Mutations in an antibody Fv against 50S ribosomal protein L11 methyltransferase

The target was 50S ribosomal protein L11 methyltransferase from the Terrabacteria group, possibly a single domain of it: MTRYYALVLVPEDVPEDEACDAAFDLLSPFILTDSGQPEDAKFDYLLDPEDISVIGEDEGDRNVWRAGDIADKLGQLQVEAIVTPDGRWHEVEPGQMWDDEAWVAKGGEILLRQPGCLALRHVLHT

The starting Fv, numbered sequentially along each chain, was: VH: QVQLQESGPGLVKPSQTLSLTCSFSGFSRSTRRIPIGWIRQPSGKGLEWLAHIYGKNIIWYNPSLKSRLTISKDTSKNQVSLKITSVTAADTAVYFCARLSTSTLALASWGQGTLVTVSS VL: DIQMTQSTSSLSASVGDRVTITCRASQSIDDYLNWYQQKPGKAVKLLIYWADSLESGVPSRFSGSGSGTDYTLTISSLQQEDFATYFCQQIDRGKLTFGQGTKLEIK

Co-folded model of the target and the binder:
């Protein structure tokens, strides 16, 4: 798959109007680039529809939640990766999809450890 | 509406460093995550991508020119700068800045360009 | 590195003609293939993205097609304002490559 969803959990103390920039900072170590990035690159582009205006909870295409509010419905969000505030990348195992029971259980527990964090869903390209 | 404008020296002598600035405006939100790139065009020739910068320090360079290029971004001024070292006559071109759309991966907005001539 | 070739550097046509401009990649690419229009004294304009998607505000007489290595831009009925130079462009792992351009001239 050339595209997938990732949730980024920004620290709870980050103001809402800084959340998109904070999420970008958490994602940036995982971007494939020439500028000396880690071997752990996971994607090459952040594919946001209207990247400035998307994060603001436009009606119809919600991509922002409190993590605790979605922990029990992660399997409906097509998410295959979660980045936590400590900068760790969590993802489906090889051969799993976003709706795999083991992944959904693991992702739900990750979200419940951070229930007050804003969770921002991003489209990533590989 | 996002608008971009290039600023450059017009004339540069061989072996010197060419410095360009792209100023962008028309934003309703933070410009920190707006990818900006540089493209050049020698007279009568095609377009050549040089570099782009995403955020503060996520950078890509054209591999054939990488050793001579430095791109940087000053979000407080809404400016992106490009430097090209050790210029020769081959660096004479119109220089454009452009915004890379993250929704389409296309250069959706372009400046009008600024001519830089490398001449003794 | 991926090379983009527009084998025709100049093409003559008349108002009302159907015009096709081609672009070939040196290896198979994803459909992140874009088309641009350039006129002297004007900003470069995006026409087509993702090989076949029409940018907002671009007239419907423009269309794109292709996949793999071979891509085309078609103007179904040429208008006076369409005389310009046309470039294809791809992006791969953050690096952009343009074709050489095809200048469309009045016959």
């Amino acid at each position: 798959m050339t595209r997938y969803y990732a949730l980024v959990l920004v620290p709870e103390d980050v103001p809402e109007d800084e959340a998109c920039d904070a999420a970008f900072d958490l994602l940036s170590p995982f971007i494939l680039t020439d500028s000396g990035q880690p071997e752990d690159a996971k994607f090459d582009y952040l594919l946001d529809p209207e990247d400035i205006s998307v994060i603001g909870e436009d009606e119809g295409d919600r991509n922002v939640w409190r993590a605790g509010d979605i922990a029990d419905k992660l399997g409906q969000l097509q998410v295959e990766a979660i980045v936590t505030p400590d900068g760790r990348w969590h993802e489906v195992e090889p051969g799993q999809m976003w709706d795999d029971e083991a992944w959904v259980a693991k992702g739900g527990e990750i979200l419940l450890r951070q229930p007050g964090c804003l969770a921002l869903r991003h489209v990533l390209h590989t | 509406q996002v608008q971009l404008q290039e600023s450059g020296p017009g004339l540069v002598k061989p072996s010197q460093t060419l410095s360009l600035t792209c100023s962008f405006s028309g934003f309703s939100r933070s410009t920190r995550r707006i990818p900006i790139g540089w493209i050049r065009q020698p007279s009568g020739k095609g377009l050549e991508w040089l570099a782009h910068i995403y955020g503060k320090n996520i950078i890509w360079y054209n591999p054939s020119l990488k050793s001579r290029l430095t791109i940087s971004k000053d979000t407080s001024k809404n400016q992106v700068s490009l430097k090209i070292t050790s210029v020769t006559a081959a660096d004479t071109a119109v220089y454009f800045c452009a915004r890379l759309s993250t929704s389409t991966l296309a250069l959706a907005s372009w400046g009008q360009g600024t001519l830089v001539t490398v001449s003794s | 590195d991926i090379q983009m070739t527009q084998s025709t550097s100049s093409l003559s046509a008349s108002v009302g003609d159907r015009v096709t401009i081609t672009c070939r990649a040196s290896q198979s690419i994803d459909d992140y293939l874009n088309w641009y229009q350039q006129k002297p004294g004007k900003a470069v304009k995006l026409l087509i993205y993702w090989a076949d998607s029409l940018e907002s505000g671009v007239p419907s007489r423009f269309s794109g097609s292709g996949s793999g290595t071979d891509y085309t831009l078609t103007i179904s009925s040429l208008q006076q304002e369409d005389f310009a130079t046309y470039f294809c462009q791809q992006i791969d792992r953050g690096k952009l490559t343009f074709g050489q351009g095809t200048k469309l001239e009045i016959k």

All structures and mutational effects described here came from computational prediction and were not measured.

The first step was VH R33->K + VH T102->W. In CDR-H1, R33 lay against target C20, D21 and F24 and formed a salt bridge with D21, while T102 in CDR-H3 only grazed target L46, L47 and D48. Predicted affinity decreased, and the starting design remained the parent. The lysine reached only target D21. The tryptophan met target Y45 and L46, but VH R32 lost its salt bridge to target D25 and VH S103 its backbone hydrogen bond to target D48. The added aromatic contact apparently could not offset these losses.

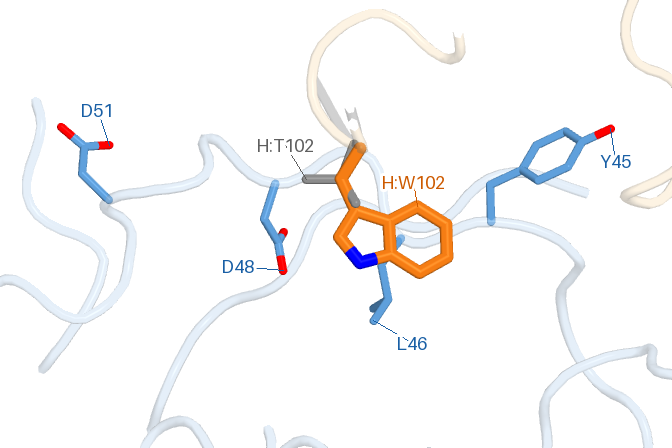
VH T102->W near target Y45, L46 and D48, with the old side chain gray, the new one orange and target residues blue. Each close-up shows one of several predicted models, with close polar atoms joined by dashes; the text counts only contacts that most of the models share.

Next, VH S30->D + VH T102->K replaced a CDR-H1 serine hydrogen-bonded to target D21, along with the same lightly engaged threonine. The pair was predicted to be severely damaging and was dropped. No reliable pose emerged. Repulsion between the new aspartate and target D21 was plausible, though either mutation could have been responsible.

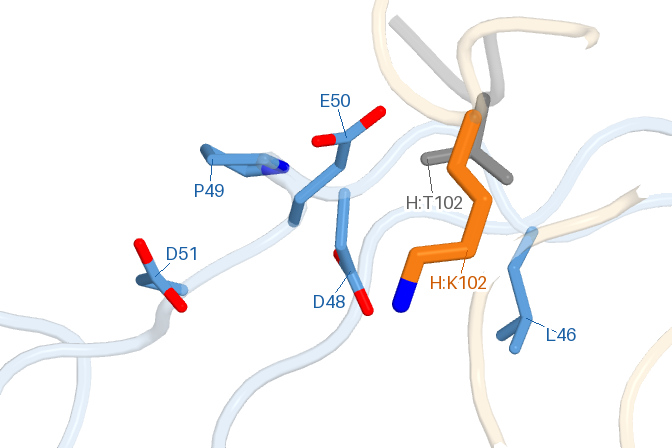
VH T102->K with target L46, D48, E50 and D51.

VH R33->S + VH I34->T changed the arginine paired with target D21 and a neighbour that had no stable target contact. This variant was predicted to bind more weakly than the parent. The serine touched only target F24, and the hydrogen bonds from VH S103 to target D48 and from VL Y32 to target R3 disappeared. Serine probably lacked the reach and charge to engage an aromatic ring and a carboxylate together.

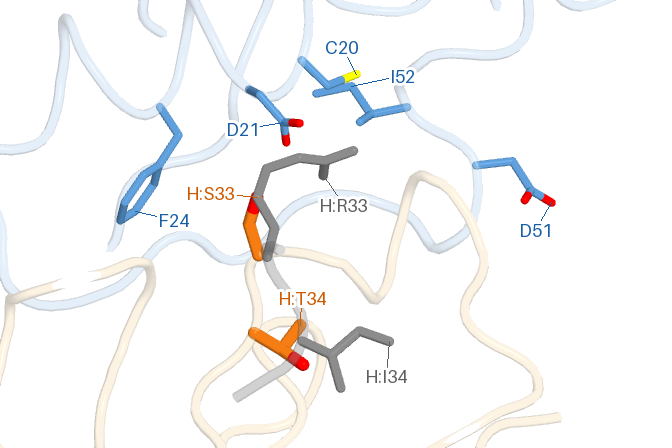
VH R33->S + VH I34->T beside target C20, D21 and F24.

VH S103->H + VL D92->E involved both CDR3 loops. The serine shared a backbone hydrogen bond with target D48, and the aspartate brushed target Y45. The mutations were predicted to be tolerated, without a gain, and were not kept. The histidine skimmed target L47, D48 and P49, and the glutamate made no lasting contact, suggesting that this backbone bond was dispensable.

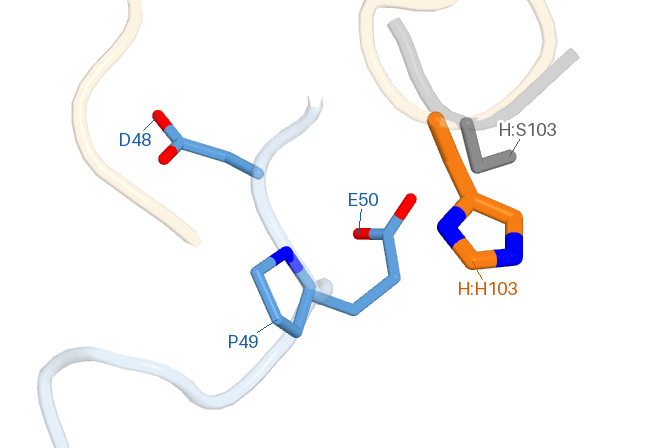
VH S103->H alongside target D48, P49 and E50.

In VH R29->E + VL Y32->F, the CDR-H1 arginine had been just within reach of target I52, while the CDR-L1 tyrosine hydrogen-bonded to target R3 and rested on H125. Predicted affinity was essentially unchanged, so the parent stayed. The phenylalanine lost the hydrogen bond but contacted target Y45 and H125, and the VH I59 backbone gained a bond to target S35. The ring seemed to matter more than its hydroxyl.

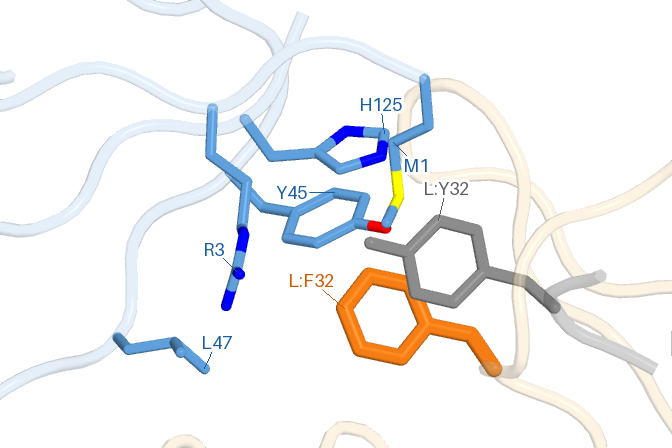
VL Y32->F among target R3, Y45, L47 and H125.

The sixth step, VH R33->V + VH S103->H, altered the arginine spanning target C20, D21 and F24 and the serine bonded to target D48. Predicted affinity fell sharply, and the complex could not be modelled with confidence. Because the histidine had been tolerated in another pairing, suspicion fell on the short, uncharged valine, which could not form the salt bridge.

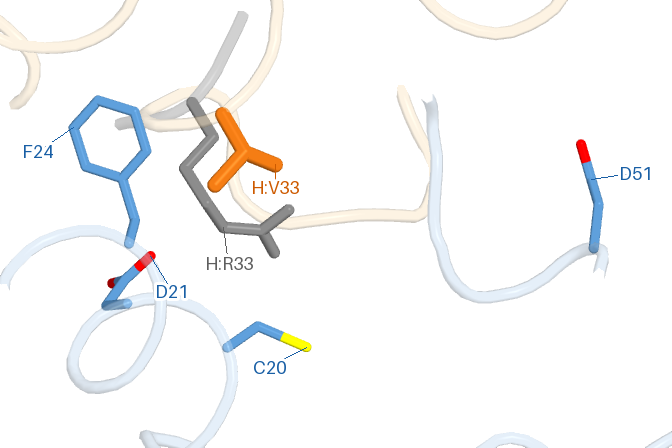
VH R33->V facing target C20, D21, F24 and D51.

Then came VH W60->N + VL D92->R. The CDR-H2 tryptophan covered target I31 and T33 and hydrogen-bonded to the L32 backbone in the same loop, while the aspartate lay at the edge of target Y45. The combination was predicted to be advantageous and became the parent. Asparagine kept the backbone bond, and the arginine lightly touched target D44, H125 and T126. VH Y54 shifted from target L46 to Y45, VH Y61 met target D34, and VH R33 gained a salt bridge to target D48, although VL Y32 lost its bond to target R3 and VL R93 left target L32. A smaller side chain may have let CDR-H2 settle differently, and the charge reversal may have suited the acidic surface.

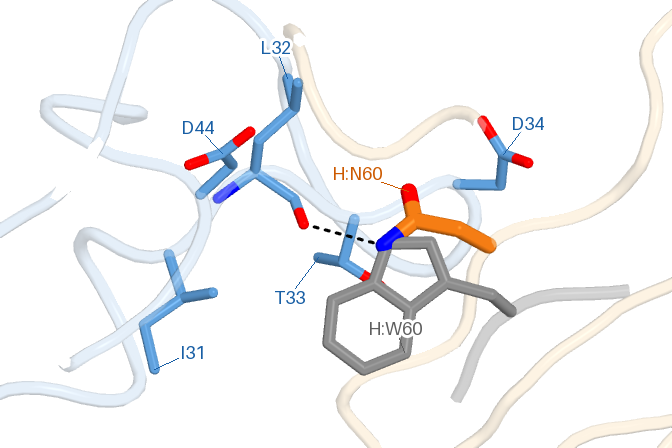
VH W60->N at target I31, L32, T33 and D34.

On this parent, VH S103->D + VL Y32->F changed a serine now only loosely touching target D48 and P49, and a tyrosine set against target R3, L47 and H125. The variant was predicted to bind more tightly, and both mutations were carried forward. Phenylalanine kept the same partners, and VL R93 regained target L32. The aspartate sat near target E50, a normally unfavourable meeting of like charges, so the contacts did not readily explain the gain.

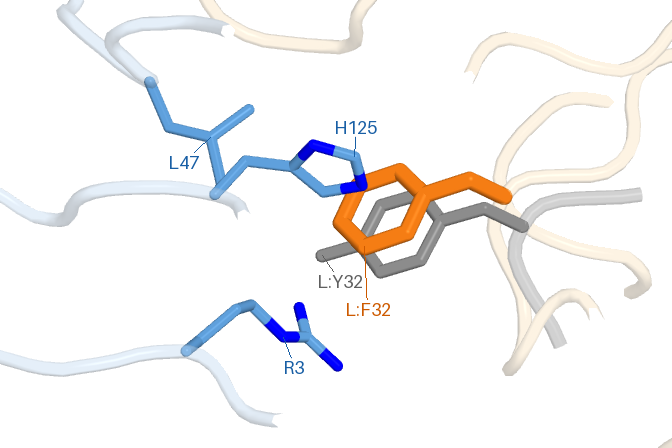
VL Y32->F with target R3, L47 and H125.

VH N60->W + VL D31->G followed. The asparagine by now made only glancing contact with target L32, T33, D34 and Y45, and the CDR-L1 aspartate formed a salt bridge with target R3. The step was predicted to be damaging. Tryptophan recovered its earlier contacts and its neighbours gained others, but VH H52 lost its hydrogen bond and packing with target Y45, and VH S30 its bond to target D21. Glycine also removed the salt bridge, so either mutation could have contributed.

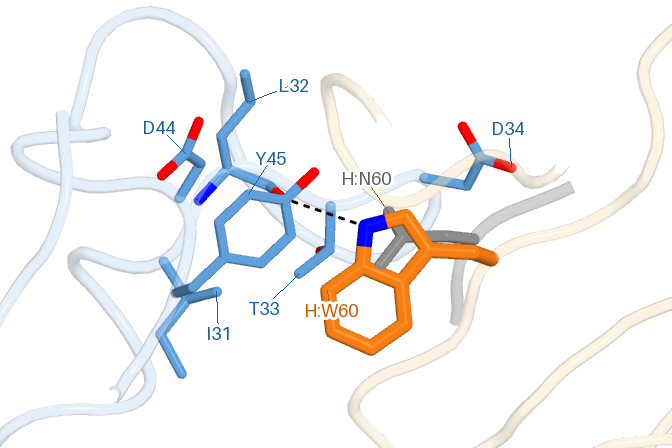
VH N60->W near target I31, L32, T33 and Y45.

The tenth step was VH R29->G + VL L96->K. In the parent, the arginine hydrogen-bonded to the backbone of target E50, and the CDR-L3 leucine grazed target Y45. Much weaker binding was predicted, with no dependable pose to inspect. Glycine might have loosened CDR-H1, or lysine might have put a charge in the largely nonpolar surroundings of target Y45.

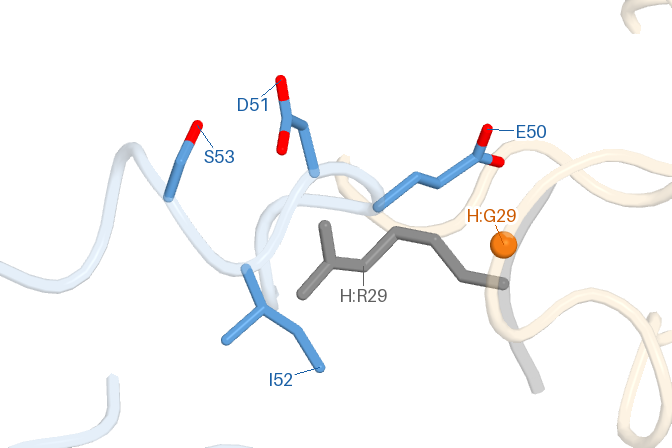
VH R29->G laid onto the parent's pose, with target E50, D51, I52 and S53.

VH S30->R + VH H52->I replaced the serine bonded to target D21 and the CDR-H2 histidine that both leaned on and hydrogen-bonded to target Y45. Predicted affinity decreased greatly. Neither new residue held a contact, even though arginine complemented the nearby acids in charge. VH Y54 also left target F24, VH I59 lost its backbone bond to target T33, and VH Y61 left target D34. The original polar contacts may have helped position both loops.

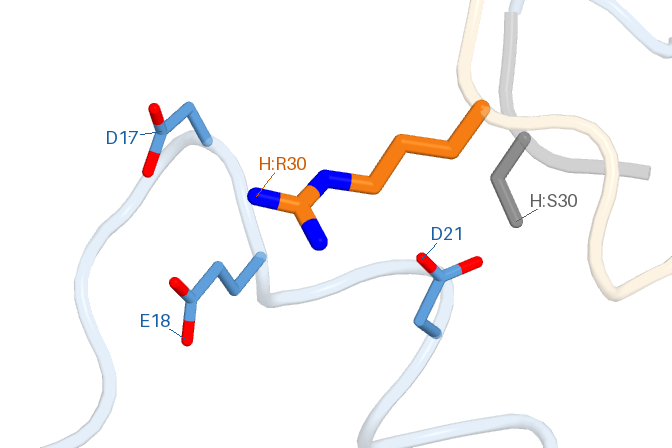
VH S30->R in the vicinity of target D17, E18 and D21.

With VH R29->Q + VH N60->Y, the residues changed were the arginine bonded to target E50 and the asparagine beside target L32 to D34. This design was predicted to bind more weakly. Glutamine preserved the bond to the target E50 backbone, and tyrosine bonded to the backbones of target L32 and D44. Yet VH H52 again lost target Y45, which suggested a cost to placing a large ring at VH position 60.

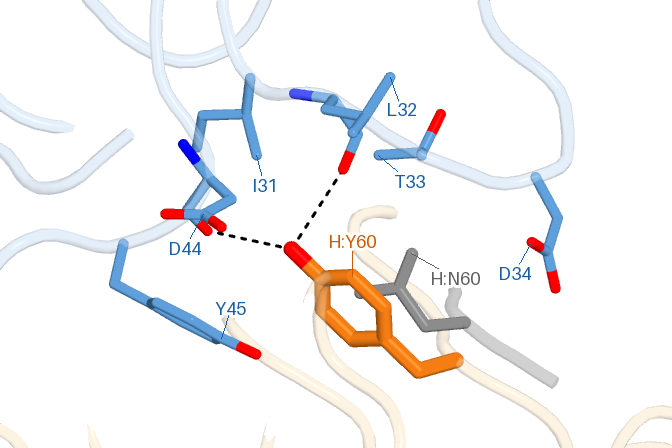
VH N60->Y with target L32, D44 and Y45.

VH N60->W + VL F32->Y restored two starting residues, replacing that same asparagine and the phenylalanine lying against target R3, L47 and H125. Predicted affinity decreased, and the parent was retained. Both restored residues recovered their original contacts, but VH I58 left target F24, and backbone bonds from VH I59 to target T33 and from VH T102 to target D48 were lost. Local gains seemed to come at the expense of the wider fit.

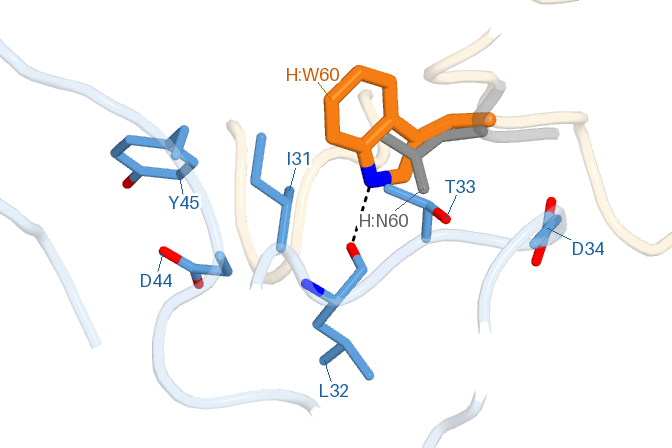
VH N60->W beside target I31, T33, D34 and D44.

VH P35->I + VH A108->K changed residues in CDR-H1 and CDR-H3, neither of which had a persistent target contact. Predicted affinity increased, and this variant became the parent. Isoleucine reached target Y45, while lysine made no stable contact. VH Y54 and VH N60 gained hydrogen bonds to the backbones of target L46 and L32 respectively, though VL R93 lost its contact with the latter. Fuller hydrophobic enclosure of target Y45 was a likely reason, but an indirect effect of the lysine could not be excluded.

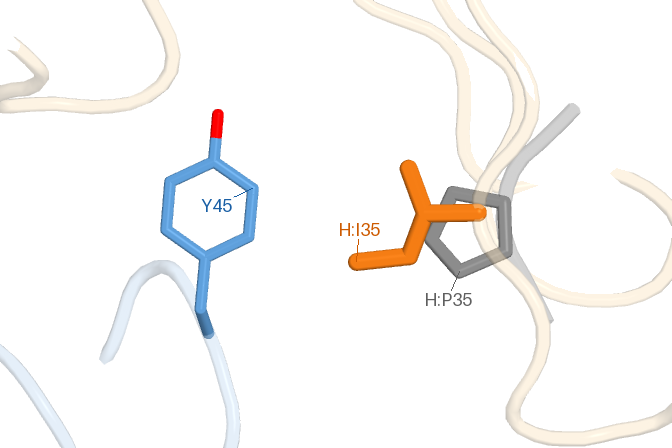
VH P35->I and target Y45.

VH N60->W + VL R92->D reverted an asparagine now bonded to the backbones of target L32 and D34, and an arginine at the fringe of target D44. The pair was predicted to be strongly damaging. Tryptophan again covered target I31 and T33, and aspartate brushed target Y45. VH I35 and VH H52 both lost target Y45, although VL F32 gained it. Bulk at VH position 60 probably disturbed the fit around that tyrosine, and a negative charge near target D44 may have added to the cost.

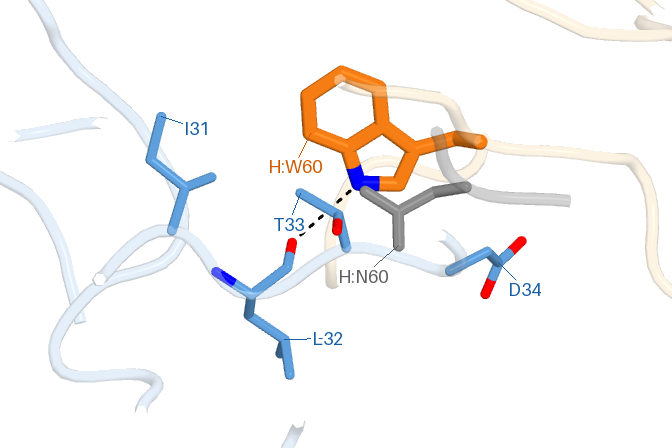
VH N60->W against target I31, L32, T33 and D34.

The best design came from the fourteenth step and was predicted to bind far more tightly than the starting Fv, with a confidently modelled interface. It carried VH P35->I + VH W60->N + VH S103->D + VH A108->K + VL Y32->F + VL D92->R.

Its sequence was: VH: QVQLQESGPGLVKPSQTLSLTCSFSGFSRSTRRIIIGWIRQPSGKGLEWLAHIYGKNIINYNPSLKSRLTISKDTSKNQVSLKITSVTAADTAVYFCARLSTDTLALKSWGQGTLVTVSS VL: DIQMTQSTSSLSASVGDRVTITCRASQSIDDFLNWYQQKPGKAVKLLIYWADSLESGVPSRFSGSGSGTDYTLTISSLQQEDFATYFCQQIRRGKLTFGQGTKLEIK

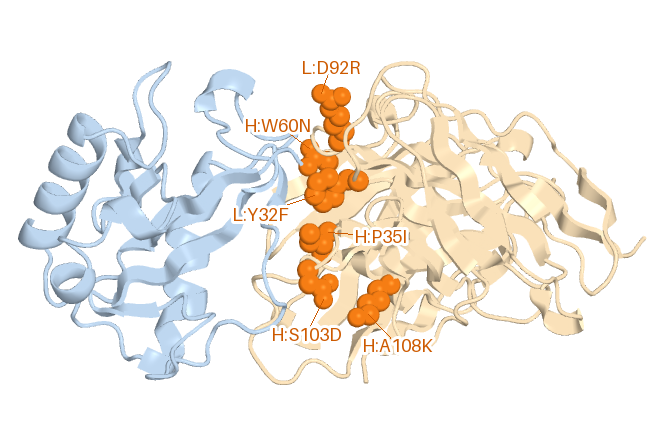
The final complex, with the target pale blue, the Fv pale orange and the mutated side chains as orange spheres.

Overall, the predictions favoured surrounding target Y45 with hydrophobic and aromatic side chains (VH I35, Y54, L100 and L105, and VL I91), plus a hydrogen bond from VH H52. Target F24 and I31 were covered by VH Y54 and I58, and target L47 and H125 by an aromatic ring at VL position 32. The acidic target helix bearing D21 and D25 suited a small hydrogen-bonding residue at VH 30 and arginines at VH 32 and 33. CDR-H3 added backbone bonds to target D48 and a salt bridge from VH R99 to target E50. Beside the target's L32 to D34 loop, the predictions favoured a compact asparagine at VH 60, accompanied by arginine at VL 92.

Since mutations always came in pairs, preferences at single positions remained inferences. The predictions argued against large aromatics at VH 60, lysine or shorter residues at VH 33, charged residues at VH 30, tryptophan or lysine at VH 102, replacing VH H52, and combining glycine at VH 29 with lysine at VL 96. Extra local contacts were a poor trade when they cost the arrangement around target Y45.